The binder covers a surface built from several helices and the flexible-looking loops beside them, on a Mrr-like N-terminal domain-containing restriction system protein from Bacteroidota. All structures and binding outcomes described here come from computer prediction rather than measurement.

Target sequence: MPEKAPAVIKGGFRKRSLPMSVDYRPMYKIGLVTLILDMVSSGGKSSLNKLHFFVWSLKSAKNREYIKQIIDSNRTEDIVSWGVEPALNKALLLGVAEGLFQLQNGKYALTQRGKQFAGTIQQDKTLFAPEKQFLAAIGKRTVTEKFMSDLTQKISS

Starting binder, 79 residues: MTPEERREYVREQMKELLEEVKSSPSSEEAYEYARYYFKKNLDADADLFDYLIEQGKSFEQAVLDIVFPYEIYLEIKEQ

Predicted starting complex, target first:
């Protein structure tokens, strides 16, 4: 590793007063949840278990490839348990509090504000591009709530 | 600054980042520059940047995925 403070300090950058605080981490996950609800949730609704499944899938290209192989081969028995992520549950609570998500009858859905948020994310060709490509390839009918229920039973046993 | 102006500003800063990355003598120096950029210019979470790069994101993708969801959210709240 080169020394600290590389030569790139020269001239090109300015400190800005934008409010880019520690809150970026929740908005990143809220963005992912928004895409899942918009792109792979039949009726626009998704269980908590399905949200954890897809957030895990979206964590890396490696996870996306693994999940595609399982879906394509119908080998759900090879899926390794993924943990409930407390950071995701916190992001969901914040998304509800900020009016982007609503929780009804045990399922999360986009509000009208959430749909507007989703639409703007979809219009930007670069933002979440590999995630959008993956979710578009999966579609709304491949990973059903029944699929998730069956999978959750296998992992819990 | 309007939401569109904010997004364009971020893209302009990223063009500067990509120019410095392209002129870097090694990939290690390019990475250190991008990380330092986040800490100094965007006041963004450098740990999230490191994580996204480890997961295979390009520098452009990581910057946008960190910054744009918050900027878009602010835009929607202002309406």
């Amino acid at each position: 590793m080169p020394e600290k403070a590389p030569a790139v300090i020269k001239g090109g950058f300015r400190k800005r007063s934008l409010p880019m605080s520690v809150d970026y981490r929740p908005m990143y996950k809220i963005g992912l949840v928004t895409l899942i609800l918009d792109m792979v949730s039949s009726g626009g609704k998704s269980s908590l278990n399905k949200l954890h499944f897809f957030v895990w899938s979206l964590k890396s290209a490696k996870n996306r490839e693994y999940i595609k192989q399982i879906i394509d081969s119908n080998r759900t028995e090879d899926i390794v348990s993924w943990g409930v992520e407390p950071a995701l549950n916190k992001a969901l609570l914040l998304g509800v509090a900020e009016g982007l998500f609503q929780l009804q009858n045990g399922k999360y859905a986009l509000t009208q504000r959430g749909k507007q948020f989703a639409g703007t994310i979809q219009q930007d060709k670069t933002l979440f591009a590999p995630e959008k490509q993956f979710l578009a390839a999966i579609g709304k009918r491949t990973v059903t709530e029944k699929f998730m229920s069956d999978l959750t039973q296998k992992i819990s046993s | 600054m309007t939401p569109e102006e904010r997004r364009e500003y971020v893209r302009e800063q990223m063009k500067e980042l990509l120019e410095e990355v392209k002129s870097s003598p090694s990939s290690e120096e390019a990475y250190e520059y991008a990380r330092y950029y986040f800490k100094k210019n965007l006041d963004a979470d450098a740990d999230l940047f490191d994580y996204l790069i480890e997961q295979g994101k390009s520098f452009e993708q990581a910057v946008l995925d960190i910054v744009f969801p918050y900027e878009i959210y602010l835009e929607i709240k202002e309406q």

One target helix presents Y24, R25, M27 and Y28, with E98 nearby. Another presents F117, T120 and I121, followed by a loop carrying T126, L127 and F128. The binder's fourth helix lies across these groups, while its third meets the target's Y24, R25 and Y28. Every change below is made to the binder, starting from the parent sequence, the best design so far.

## Round 1: L48M

L48M is predicted to be deleterious. Leucine and methionine both rest against the target's R25 and Y28 from the third helix, so the contacts offer little explanation. The more flexible methionine may simply cost more to hold in place. L48 stays.

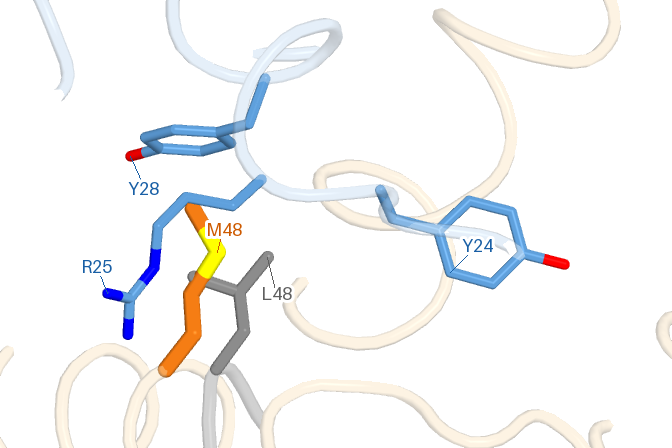
L48M beside target Y24, R25 and Y28, with the old side chain gray, the new one orange and target residues blue. Throughout, dashed lines are the polar contacts of just the one model drawn; the text counts only contacts that most of the models share.

## Round 2: Y73W

Y73W gives a better predicted binder. In the fourth helix, tyrosine touches the target's M27, E98 and L100 and hydrogen bonds to E98. Tryptophan keeps only the packing with M27 and E98. Its broader ring may cover them well, but no new contact accounts for the gain. W73 enters the parent sequence.

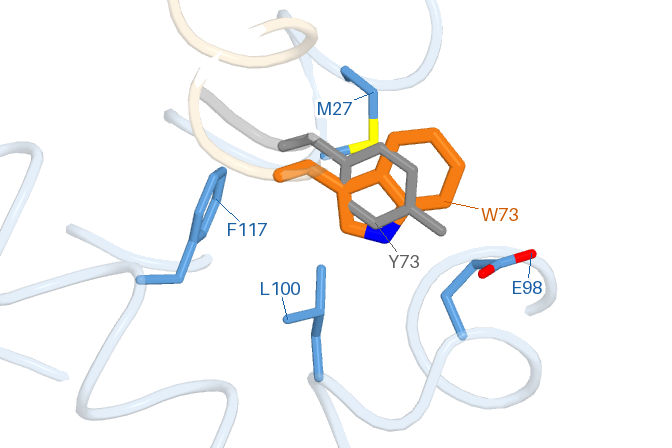
Y73W with target M27, E98, L100 and F117.

## Round 3: V10L and D45W

V10L with D45W is computed to be strongly unfavorable. Binder position 10 makes no lasting contact with either side chain. At position 45, in the third helix, aspartate's salt bridge to the target's R25 gives way to a tryptophan against L18 and Y24, and the binder sits differently. Lost charge pairing or added bulk could be responsible, although V10L may also matter. Neither change is kept.

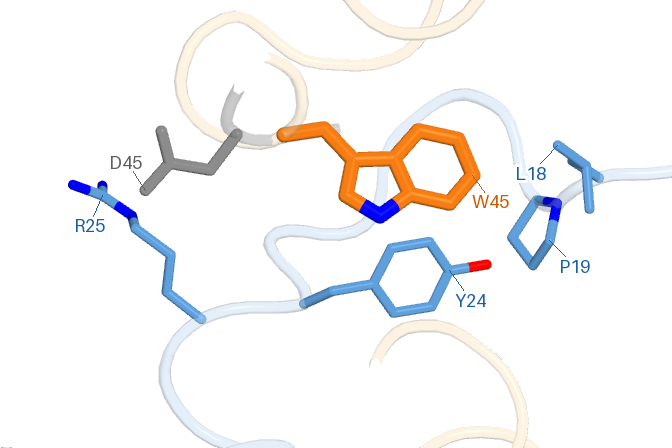
D45W with target L18, P19, Y24 and R25.

## Round 4: Y33L and N41F

Together, Y33L and N41F make a much poorer predicted binder. Both lie in the second helix and only graze the target in the parent sequence, Y33 near I9, G11 and G12, and N41 near F13, R16 and L18. The variant cannot be placed reliably on the target, and losing such light contacts does not explain why. Both changes are discarded.

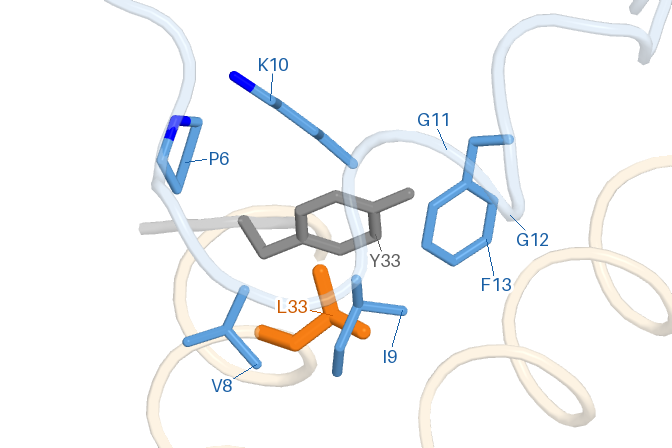
Y33L, laid onto the earlier design's pose, with target P6 and V8 through F13.

## Round 5: N41S and L52R

The prediction for N41S with L52R is strongly deleterious. The binder's S41 retains just a brush with the target's L18. In the third helix, L52 lies against the target's Y28, whereas R52 forms a salt bridge with E131 instead, and the binder moves. The new charge pair may be a poor trade for hydrophobic cover on Y28. The parent sequence stands.

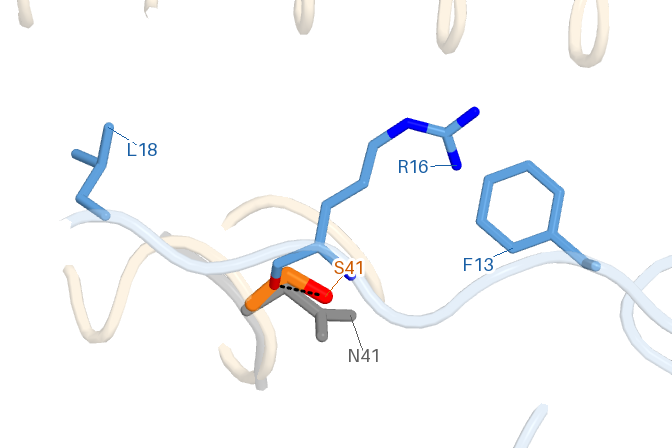
N41S with target F13, R16 and L18.

## Round 6: E20Y, I66L, E71I and Q79F

Combining E20Y, I66L, E71I and Q79F is computed to be highly unfavorable. Beforehand, the binder's I66 touches the target's Y24, Q79 hydrogen bonds to Q116, E71 skims P19 and E20 has no consistent partner. Afterward, no dependable binding arrangement emerges. The set replaces polar residues with hydrophobic ones, but no single change can be blamed, and all are dropped.

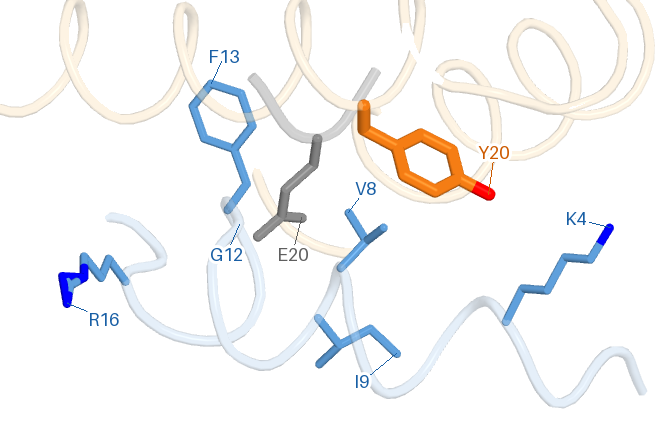
E20Y with target K4, V8, I9, G12, F13 and R16.

## Round 7: I66L and Y70A

I66L plus Y70A yields a poorer predicted binder. Both fourth-helix positions face the target's Y24, which L66 hardly reaches. A70 still meets the target's Y24 and M27 but loses tyrosine's contact with V22, and the binder's P69 lets go of Y28. Thinner packing over this patch is a plausible cause. I66 and Y70 remain.

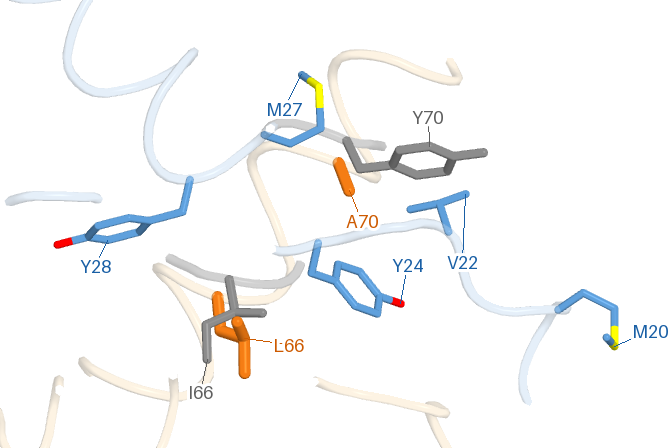
Y70A and I66L with target M20, V22, Y24, M27 and Y28.

## Round 8: S23G and Y51L

S23G with Y51L is predicted to be deleterious. The binder's Y51, in the third helix, hydrogen bonds to the backbone of the target's K59. Leucine cannot, and loses contact, although the binder's Q55 takes up a bond to that backbone. Binder position 23 stays clear of the target, but glycine could weaken the first helix. Either effect might count, and neither change is retained.

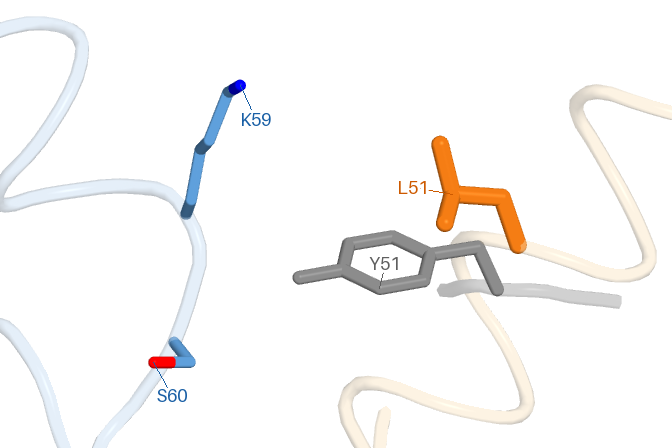
Y51L with target K59 and S60.

## Round 9: R6E, N41K, L42S and A44S

The set R6E, N41K, L42S and A44S is predicted to be beneficial. The binder settles into a new position, and K41, previously a lightly engaged asparagine, lies along the target's M20 and Y24 and hydrogen bonds to the V22 backbone. Lysine suits such a role, with a greasy stem and a polar tip. The binder's S44 trades alanine's contact with Y24 for a hydrogen bond to the target's R25.

Meanwhile, binder position 6 loosens its contact with the target's P19, and position 42 leaves L18 to sit lightly by D23. The binder's F38 gains contact with Y24, and its Y9 and D45 gain bonds to the target's backbone. The closer fit around target residues 22 to 25 probably helps, but the credit belongs to the whole set, which joins the parent sequence.

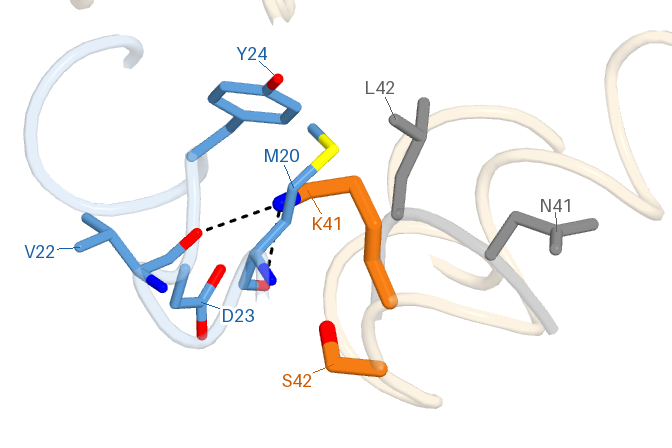
N41K and L42S, with the old binder laid onto the new pose, beside target M20, V22, D23 and Y24.

## Round 10: D45Y, L52I, Y70W and I76T

A much poorer predicted binder results from D45Y, L52I, Y70W and I76T. The variant finds no trustworthy placement. All four positions have partners in the parent sequence: D45 bonds to the backbone of the target's Y24 and R25, L52 covers Y28, Y70 spans V22, Y24 and M27, and I76 meets R113, Q116 and F117. As in round 3, a large ring at position 45 may be hard to fit, though the other changes cloud that reading. None carries forward.

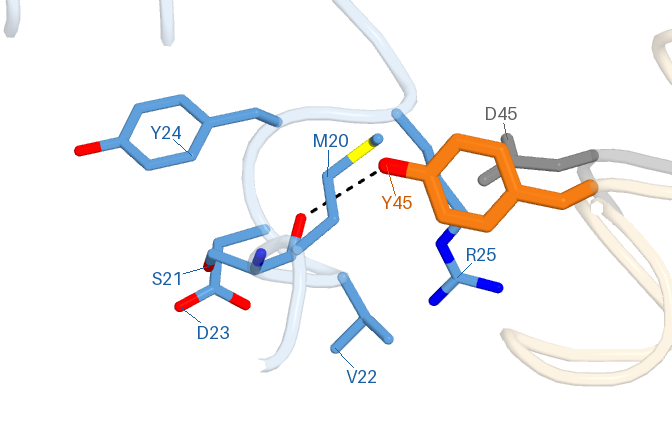
D45Y with target M20 through R25.

## Round 11: D45S and L64I

D45S with L64I is computed to be favorable. Since round 9, the binder's D45 has sat close to the target's D23, a like charge. Serine removes that pairing and hydrogen bonds to the backbone of the target's V22 and Y24, while the binder's K41 and S42 also gain bonds to the V22 backbone. In the fourth helix, I64 reaches the target's L127 as well as T126, which leucine already touched. Relieved repulsion and wider packing may both contribute, and both changes are adopted.

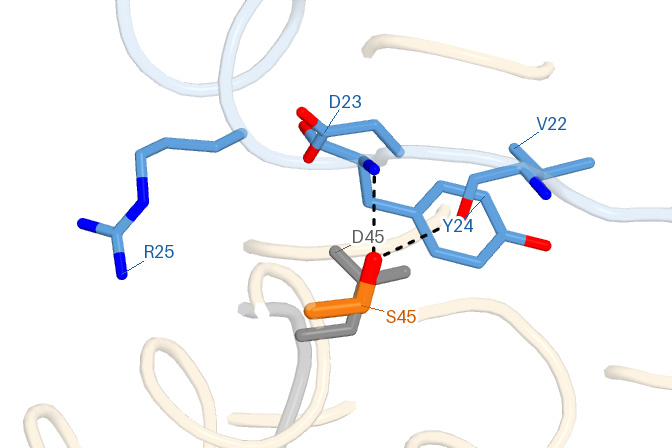
D45S with target V22, D23, Y24 and R25.

## Round 12: Y9F

Y9F is predicted to be neutral. Without its hydroxyl, this first-helix residue loses a hydrogen bond to the backbone of the target's L18, but the ring stays against L18 and also meets P19. The bond appears dispensable, or the extra packing offsets it. The parent sequence keeps Y9.

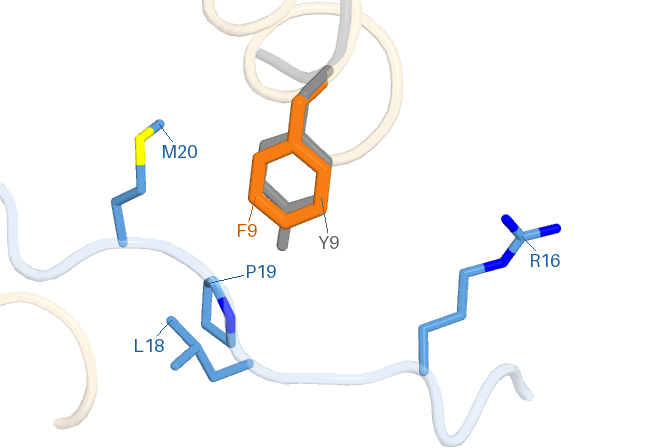
Y9F with target R16, L18, P19 and M20.

## Round 13: L48K and Y70H

Pairing L48K with Y70H is strongly deleterious in the prediction. K48 preserves leucine's contacts with the target's R25 and Y28 but brings a positive charge close to its K29, and the binder's S44 loses a backbone hydrogen bond with R25. H70 meets the same target residues as tyrosine, V22, Y24 and M27, with a smaller, more polar ring. Repulsion and weaker hydrophobic packing are both possible causes. The pair is rejected.

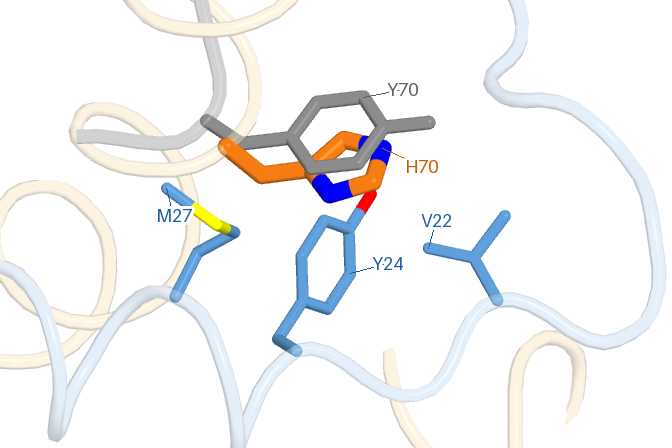
Y70H with target V22, Y24 and M27.

## Round 14: E16N and Y70T

E16N with Y70T is computed to be unfavorable. Binder position 16 has no regular partner before or after. T70, like alanine earlier, touches the target's Y24 and M27 but falls short of V22, and a new hydrogen bond from the binder's Y37 to Y24 apparently does not compensate. This again suggests that tyrosine fits position 70, although it is never changed alone. The parent sequence is unchanged.

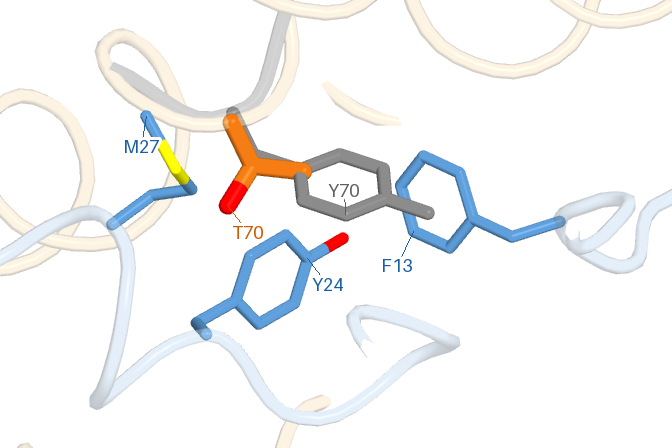
Y70T, with the old binder laid onto the new pose, beside target F13, Y24 and M27.

## Round 15: Y33M, S44T, L52W and F68L

With Y33M, S44T, L52W and F68L, the design is a far poorer predicted binder. M33 exchanges tyrosine's contacts with the target's G12 and F13 for one with P6. T44 keeps serine's hydrogen bond to the target's D23 but loses the bonding to R25, and L68 holds L127 without phenylalanine's reach to D124. W52 stays on the target's Y28, adding a hydrogen bond to it and contact with K59. The scattered losses may outweigh those gains, and the set is left behind.

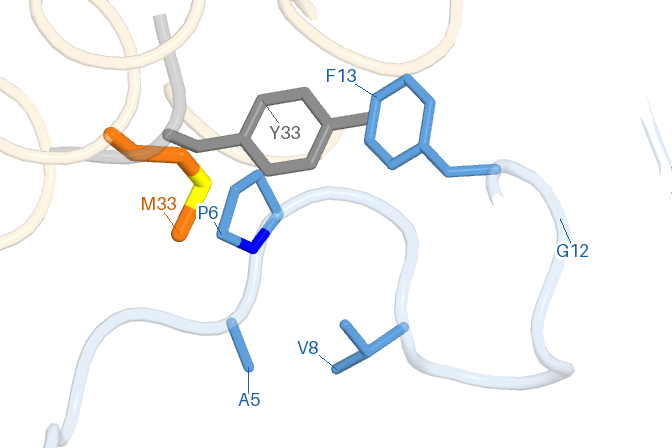
Y33M with target A5, P6, V8, G12 and F13.

## Round 16: P69E

P69E alone is predicted to be severely deleterious. The binder's P69, in the fourth helix, nestles among the target's M27, Y28, L127 and F128. With glutamate, the complex can no longer be modelled with confidence. Burying a charge among these hydrophobic groups is likely costly, and proline may also shape the helix to fit. P69 stays.

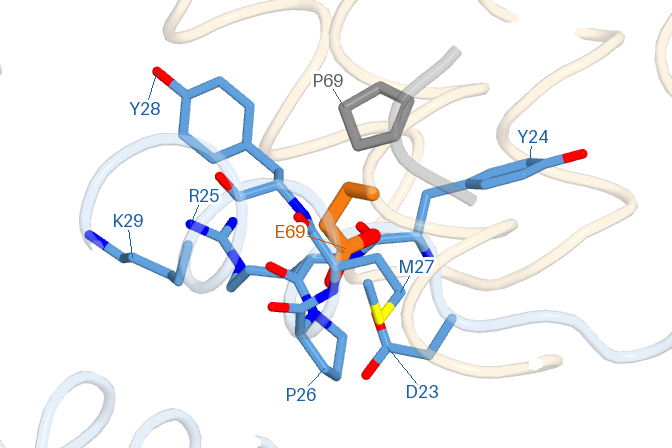
P69E, laid onto the earlier design's pose, with target D23 through K29.

## Round 17: F49Y and W73Y

F49Y with W73Y produces a better predicted binder. Position 49, in the third helix, does not engage the target with either ring. By now W73 hydrogen bonds to the target's E98, and Y73 keeps that bond and the packing with M27 and E98. Elsewhere, the binder's Y37 gains packing and a hydrogen bond with the target's Y24.

Although this reverses round 2, the surrounding sequence differs and F49Y comes with it, so neither ring is shown to be generally superior at position 73. Both changes are kept.

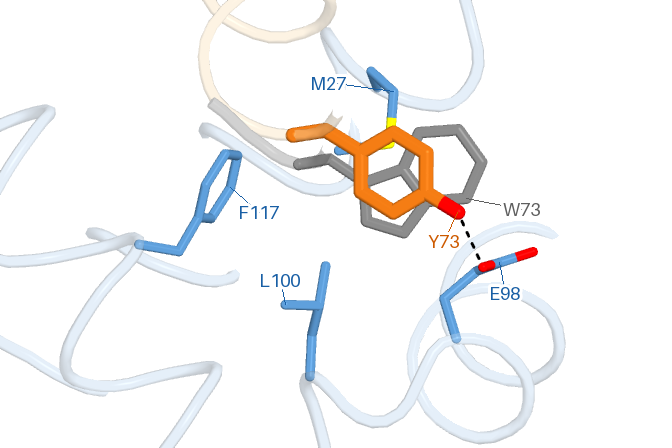
W73Y with target M27, E98, L100 and F117.

## What the predictions favor

The round 17 design is the best overall and a far better predicted binder than the start, with a confidently modelled interface. It carries R6E, N41K, L42S, A44S, D45S, F49Y and L64I.

Final binder: MTPEEEREYVREQMKELLEEVKSSPSSEEAYEYARYYFKKKSDSSADLYDYLIEQGKSFEQAVIDIVFPYEIYLEIKEQ

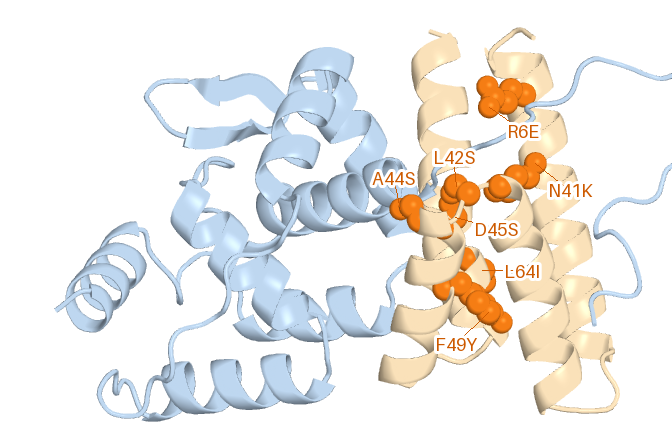
The whole final complex, with the target pale blue, the binder pale orange and side chains that differ from the start as orange spheres.

The predictions favor a largely hydrophobic face on the binder's fourth helix. Its I64, F68 and P69 cover the target's T126 to F128 loop, I66, V67 and Y70 gather around Y24, and I72 and I76 meet the helix bearing F117. Position 73 accepts tyrosine or tryptophan against the target's M27 and E98. In the third helix, leucines at 48 and 52 suit the target's Y28.

Along the target's V22 to R25, the favored chemistry is more polar: lysine at binder position 41 and small serines at 42, 44 and 45, which hydrogen bond mostly to the target's backbone. The binder's Y37 and F38 add cover on Y24.

The single changes argue most clearly against glutamate at binder position 69, and also against methionine at 48. Evidence from combined changes is less certain, but it disfavors bulky rings at 45, a negative charge beside the target's D23, positive charges at 48 or 52, and replacing the binder's Y70.